Researcher: The target is a Bacteroidota protein with a beta-lactamase-inhibitor-like, PepSY-like domain. Its site spans several strands and adjoining loops, and the design is a 65-residue minibinder.

Target sequence, possibly a single domain: MKTAFLLFATILVTKISTAQLKSTPICSPLSVDILDGNVNKLYPESPYGEIKNRLPCFTESIDEPSATGCAGVFFKDKGISFYTYRDYIEITEGFKGTLSLPLLGADRSSLFKWLGLPKMKDNAFEAYQVRHGILVVYFDNNGKINKLQISSRTAETLRLCE

Starting binder: QQFYNQSEREAQLMLQLYRAAMRNMARRGDDGDGDDAARDARRRRMERRMRMLEQQLAQARARRQ

Folding the sequences together gives this model.
Amino acid sequence: MKTAFLLFATILVTKISTAQLKSTPICSPLSVDILDGNVNKLYPESPYGEIKNRLPCFTESIDEPSATGCAGVFFKDKGISFYTYRDYIEITEGFKGTLSLPLLGADRSSLFKWLGLPKMKDNAFEAYQVRHGILVVYFDNNGKINKLQISSRTAETLRLCE
Amino acid sequence: QQFYNQSEREAQLMLQLYRAAMRNMARRGDDGDGDDAARDARRRRMERRMRMLEQQLAQARARRQ
């Protein structure tokens, strides 16, 4: 009798450790093809649902644009965002992945050898025609690239989120 | 031989790029410590270029009337 009672007492432990860790799904390493304009073969015009399914590690997703915000799938911890109704991908300093051209942190002077002549040139940014659309790079005060955008749109149809 | 502005649509994109660049700069330097004078000078240069593009667009629209 006493031994059976002790066994029940030990079994009553304690689901108290079910306090859950915030569980973000894990993605494959992010690989950006700058000239082909994709991330892991997801393109700027990829459907919202496909992006979420193939890259479930997003930190925020907004299905429809609103008067106050833009739709997209956002990876705020990894420095990358898809703006799905605007067909562009934005990559910022601190990006957690690989770029087929090492553009982040690159000097302005390095761009000609990789990209040729820009379509638009300014001290603050340059825009390039690439195989599948437009690449925009932005420079910091030291002339180093700190943000880039990849779009399948044309210069006439691209609309950035403001 | 020939001086002309970029096409009206390219100028409109360029204005968007300036706005994006200014938003990016404002986000990163919201405290205003450190190199404030250099950042302010960069902001003012972008603002002047935006005004020039707006004037060019306004002139192009007036010529179509």

Modeller: All structures and outcomes here are computed predictions, untested by experiment. Each round modifies the best design so far, called the reference.

Researcher: Does M to L at binder position 14 sacrifice binding strength?

Modeller: No, predicted strength is preserved. Leucine keeps this first-helix position against the target's F125 and adds M120, while the binder's L13 loses target L158. Either hydrophobic side chain seems adequate, and the reference stays.

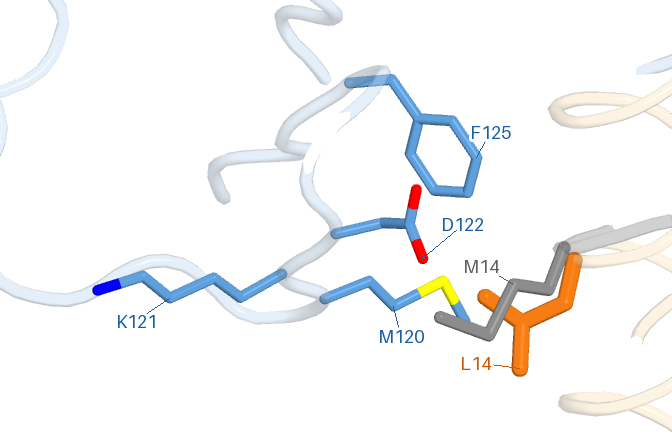
M to L at position 14, old side chain gray and new orange, with target M120, D122 and F125 in blue. These views use one predicted model apiece and draw its polar contacts as dashes; the text goes by what most predictions agree on, which may be fewer bonds.

Researcher: How do A to L at position 21, R to H at 23 and R to W at 42 affect the thermodynamic favourability of binding?

Modeller: Predicted favourability drops sharply. Originally, A21 rests against target Y138, R23 hydrogen-bonds to target C161, and R42 to target F139 and N141. The variant has no reliable placement, and no single substitution can be blamed.

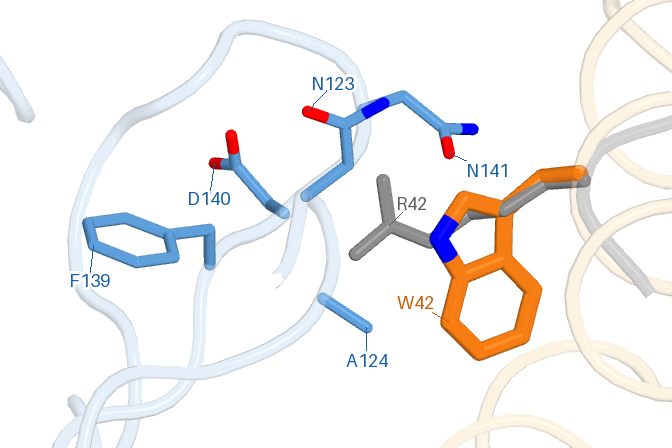
R to W at position 42, overlaid on the earlier pose near target A124, F139 and N141.

Researcher: Would Y to H at position 18, A to M at 21 and R to N at 42 be worth keeping?

Modeller: No, predicted binding declines steeply, leaving the pose uncertain. Y18 normally lies against target F125 and hydrogen-bonds to D122. Shrinking that ring, crowding position 21 or shortening residue 42 could each contribute.

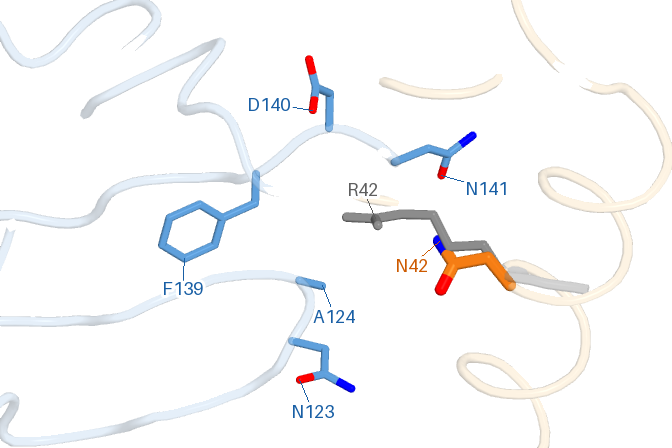
R to N at position 42, overlaid on the earlier pose near target F139 and N141.

Researcher: Does N to G at position 24 improve recognition of the target?

Modeller: No, modelled recognition is essentially unaffected. Asparagine leans on target K147, which glycine only grazes. The binder's A20 gains a backbone hydrogen bond and R9 a salt bridge, while E10 and R19 lose their bridges, perhaps evening things out.

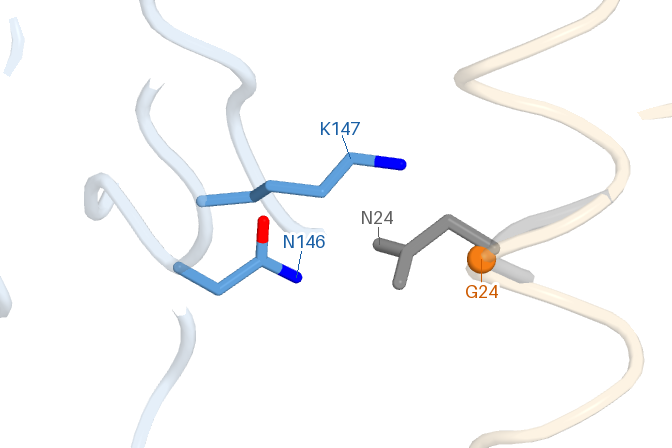
N to G at position 24, beside target N146 and K147.

Researcher: Do L to I at position 13, L to Q at 17 and R to E at 49 sacrifice strength?

Modeller: Yes, much predicted strength is lost, and no dependable pose emerges. The leucines cover a hydrophobic target patch including M120, F125 and V136, while R49 pairs with target D122. Burying an amide or reversing that charge could be costly.

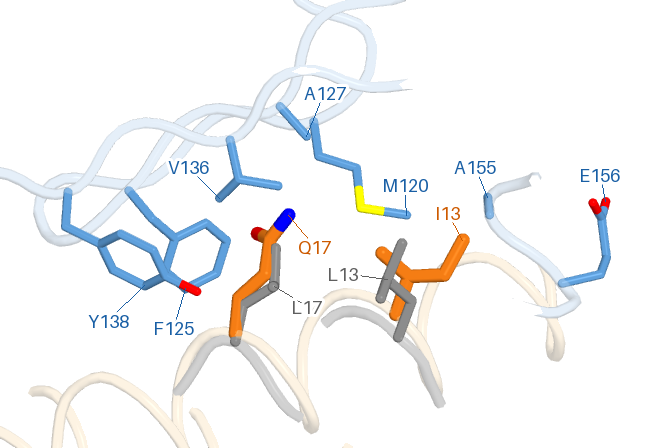
L to I at position 13 and L to Q at 17, overlaid on the earlier pose near target M120, F125 and V136.

Researcher: How does favourability respond to Y to D at position 4, L to I at 17 and N to G at 24?

Modeller: It falls a long way in the prediction, with no trustworthy placement. The binder's loop residue Y4 has no stable contact, and G24 alone is tolerated. Isoleucine's branching may fit poorly against target F125 and V136, though this round cannot isolate that.

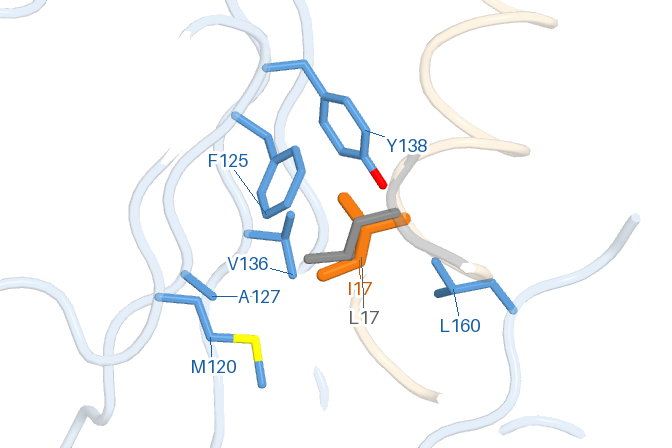
L to I at position 17, near target F125, V136 and Y138.

Researcher: Would L to Y at position 17 be worth adopting?

Modeller: No, computed binding is far weaker. Tyrosine retains target F125 and V136, reaches M120 and L160, and hydrogen-bonds to the A155 backbone. However, the binder's R9 and E10 lose contacts, suggesting that accommodating the ring disturbs the helix further along.

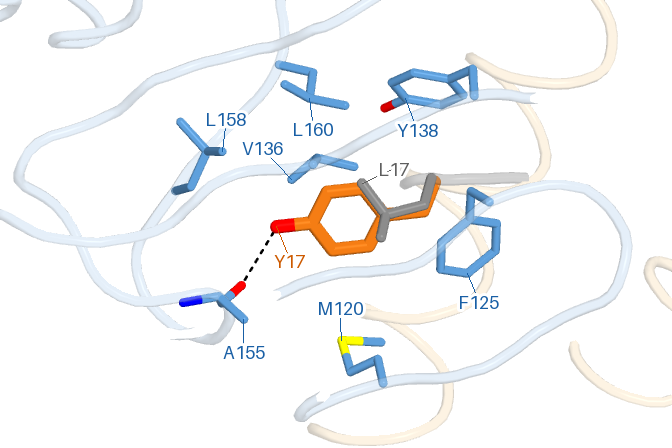
L to Y at position 17, among target F125, V136, A155 and L160.

Researcher: Does R to Y at position 49 improve recognition?

Modeller: No, predicted recognition holds level. This second-helix position gives up its salt bridge to target D122, but the binder's R45 forms one instead, which may compensate.

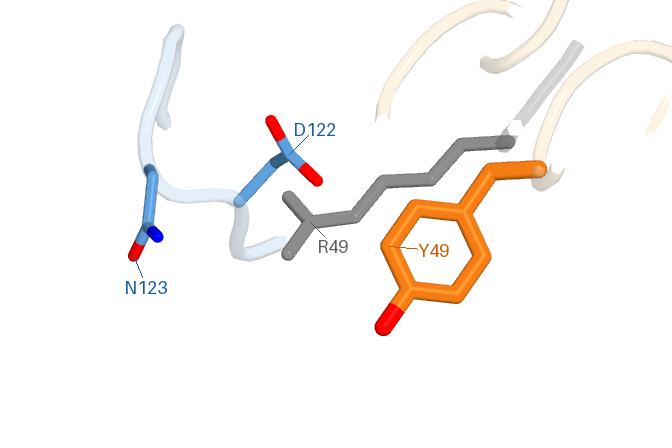
R to Y at position 49, near target D122 and N123.

Researcher: Does M to I at position 46 cost any strength?

Modeller: No, strength is expected to be preserved. Both side chains merely brush target A124 from the second helix, so their shape probably matters little, although the binder's A21 loses contact with target Y138.

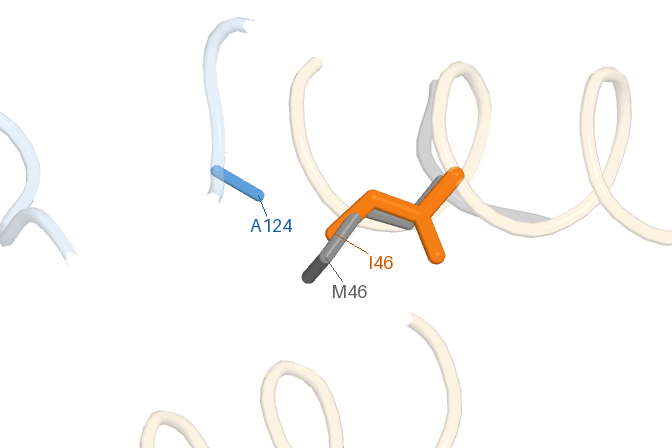
M to I at position 46, beside target A124.

Researcher: What happens to favourability with E to K at position 10, L to Q at 17 and R to M at 23?

Modeller: Computed favourability goes down greatly, and the binder sits differently. Position 10 swaps its salt bridge with target K119 for one with target E45, Q17 leaves the hydrophobic patch for target S46 and P47, and M23 finds no lasting partner. The starting design remains the reference.

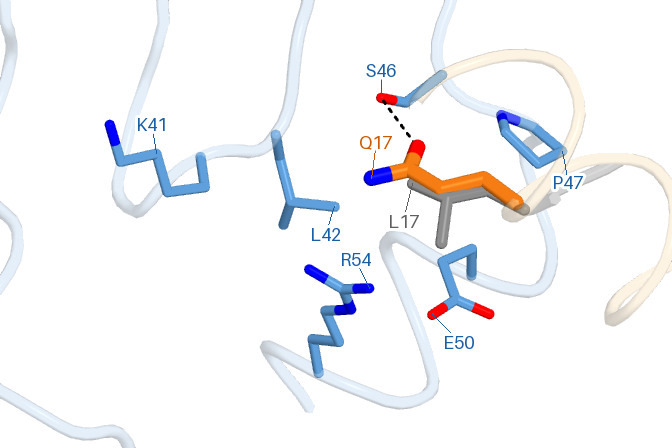
L to Q at position 17, with the old binder overlaid on the variant's pose near target S46 and P47.

Researcher: Would Q to Y at position 6 be worth keeping?

Modeller: Yes, predicted binding improves, and this becomes the reference. Glutamine in this loop has no consistent partner, whereas tyrosine lies against target M120, plausibly extending the hydrophobic interface. The binder also gains hydrogen bonds to target E156 and R159, while losing those to L158 and C161.

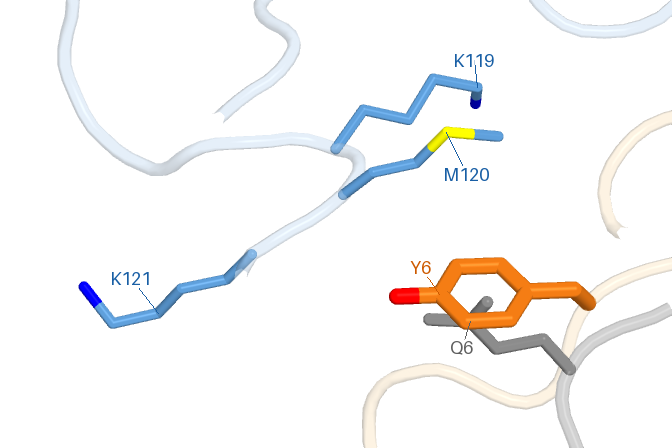
Q to Y at position 6, beside target K119, M120 and K121.

Researcher: Do L to I at position 17, A to L at 21 and R to K at 42 improve recognition?

Modeller: No, modelled recognition worsens greatly. I17 trades target V136 for Y138 and L160, L21 still meets target Y138, and K42 keeps target N141 but loses the backbone hydrogen bonds. Altered packing around Y138 is one possible cause.

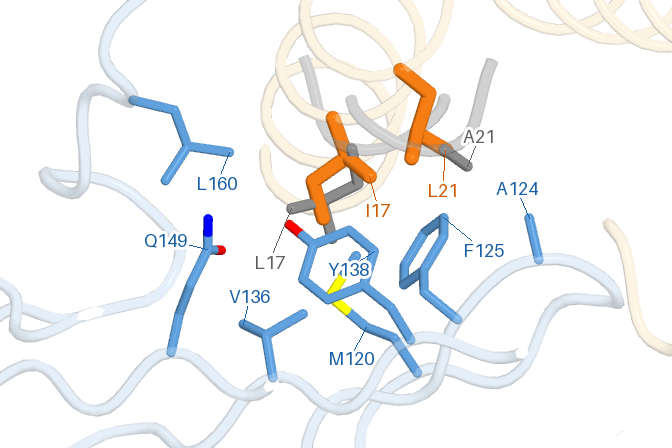
L to I at position 17 and A to L at 21, near target F125, V136 and Y138.

Researcher: Does E to Q at position 10 sacrifice strength?

Modeller: No, predicted strength is about the same. Glutamate pairs with target K119 but sits near the negatively charged E156. Glutamine forfeits the bridge and hydrogen-bonds to E156, apparently an even trade. The reference keeps E10.

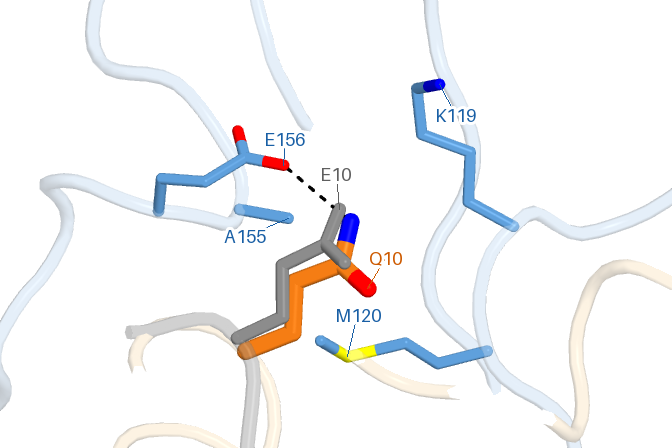
E to Q at position 10, near target K119 and E156.

Researcher: How is favourability affected by Y to R at position 6, Q to M at 16 and L to D at 17?

Modeller: It is predicted to go down, with the binder repositioned. R6 moves from target M120 to Y85, M16 loses glutamine's hydrogen bonds to target L160 and E162, and D17 pairs with target R153. Aspartate probably suits the original hydrophobic patch poorly.

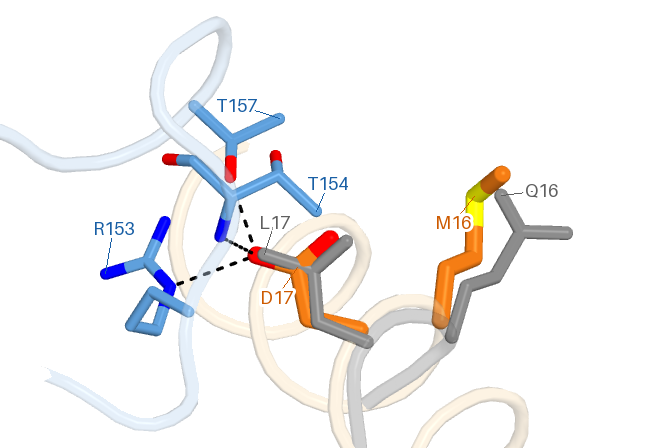
Q to M at position 16 and L to D at 17, with the old binder overlaid on the variant's pose near target R153, T154 and T157.

Researcher: Would Q to S at position 1, A to D at 20 and R to Y at 45 be worth adopting?

Modeller: Yes, modelled binding improves, and all three enter the reference. Where alanine simply touches target Y138, D20 hydrogen-bonds to Y138 and Q149 and forms a salt bridge with K147, despite the target's nearby E90. Position 45, previously unengaged, hydrogen-bonds to target D122 and rests against N123. S1 stays free, so the other two seem likelier contributors, but neither is tested alone.

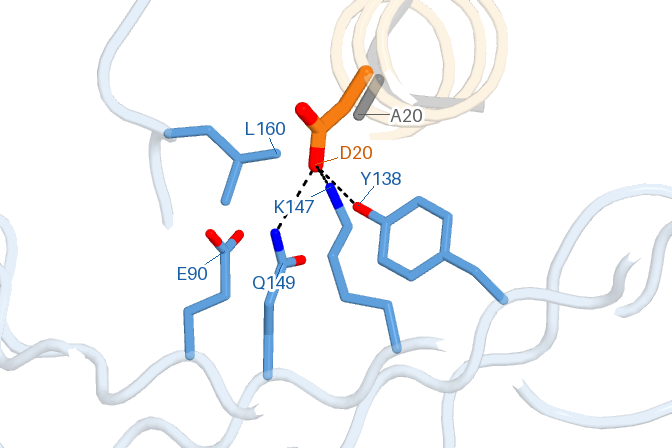
A to D at position 20, among target E90, Y138, K147 and Q149.

Researcher: Does R to A at position 9 confer better recognition?

Modeller: No, computed recognition hardly moves. Alanine still touches target E156 and adds A155, but the backbone hydrogen bond to R159 disappears. The binder's Q16 and R23 regain hydrogen bonds, possibly offsetting this.

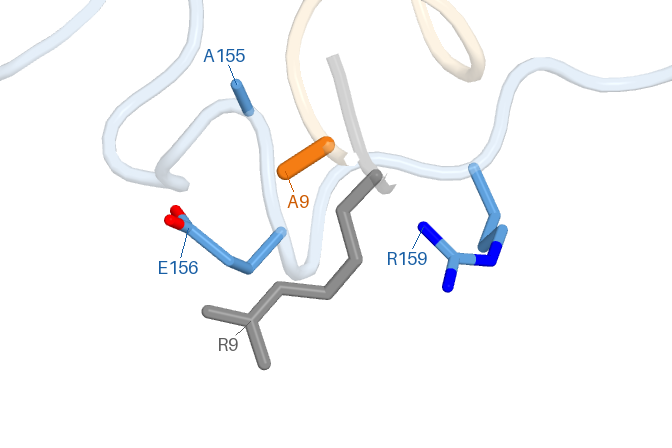
R to A at position 9, near target A155, E156 and R159.

Researcher: Does R to N at position 39 sacrifice strength?

Modeller: No, predicted strength is maintained. Arginine in the second helix only skims target N141, while asparagine hydrogen-bonds to it. The added bond brings no clear gain, which the contacts do not explain.

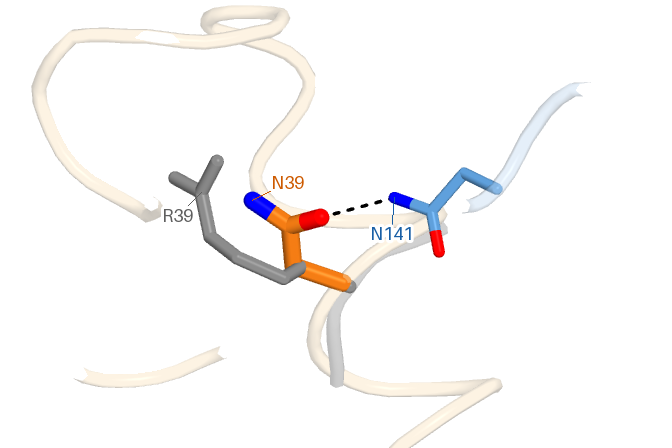
R to N at position 39, beside target N141.

Researcher: What do R to D at position 19, A to H at 21 and N to F at 24 do to favourability?

Modeller: Modelled favourability drops steeply, and the pose shifts. These positions lose, respectively, the salt bridge to target E162, the contact with Y138, and the hold on N146 and K147. Charge repulsion and added bulk are both plausible causes.

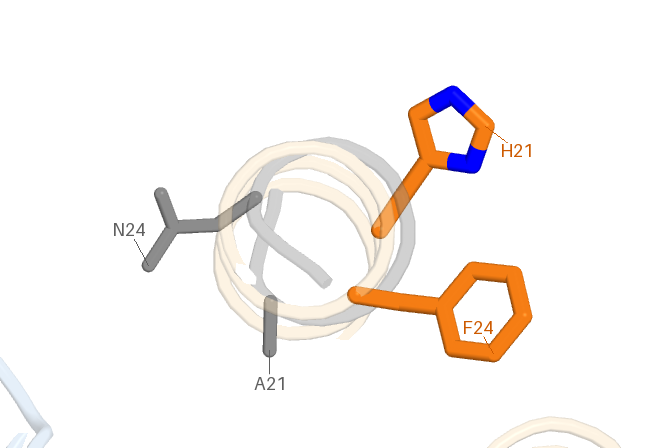
A to H at position 21 and N to F at 24, with the old binder overlaid on the variant's pose.

Researcher: Would R to K at position 42 be worth keeping?

Modeller: Not especially; predicted binding barely changes. Lysine loses target N141 but hydrogen-bonds to the F139 and D140 backbones, so either long, positive side chain seems serviceable. That points towards I17 or L21 in the earlier combination containing K42, although the reference differs.

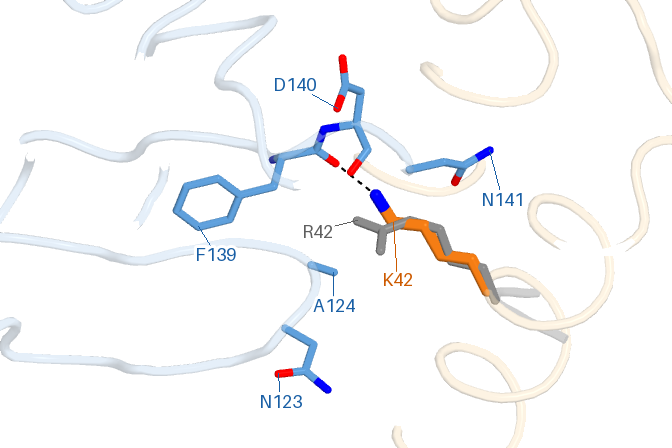
R to K at position 42, near target F139, D140 and N141.

Researcher: Which design is best overall?

Modeller: The predictions favour the one carrying S1, Y6, D20 and Y45, which ranks above the start and has a confidently modelled interface.

Its sequence: SQFYNYSEREAQLMLQLYRDAMRNMARRGDDGDGDDAARDARRRYMERRMRMLEQQLAQARARRQ

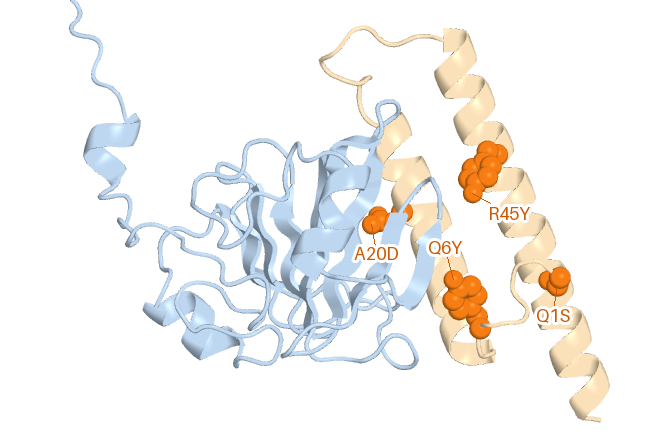
The final complex, target pale blue and binder pale orange, with substituted side chains as orange spheres.

Researcher: What does this target want from a binder?

Modeller: The predictions favour hydrophobic side chains at binder positions 13, 14 and 17 over target M120, F125 and V136, extended by tyrosine at 6. Around them, they favour polar partners: Q16 and R19 for target E162, aspartate at 20 for target K147 and Q149, tyrosines at 18 and 45 for target D122, and arginine or lysine at 42 for the target backbone at F139. Binder positions 9, 10, 14, 24, 39, 46 and 49 each tolerate the single substitution tried.

They also favour keeping leucine at 17 and avoiding bulk at 21. Every variant replacing either residue fares worse, though only tyrosine at 17 is tested alone, and it is predicted to weaken binding even while touching more of the target.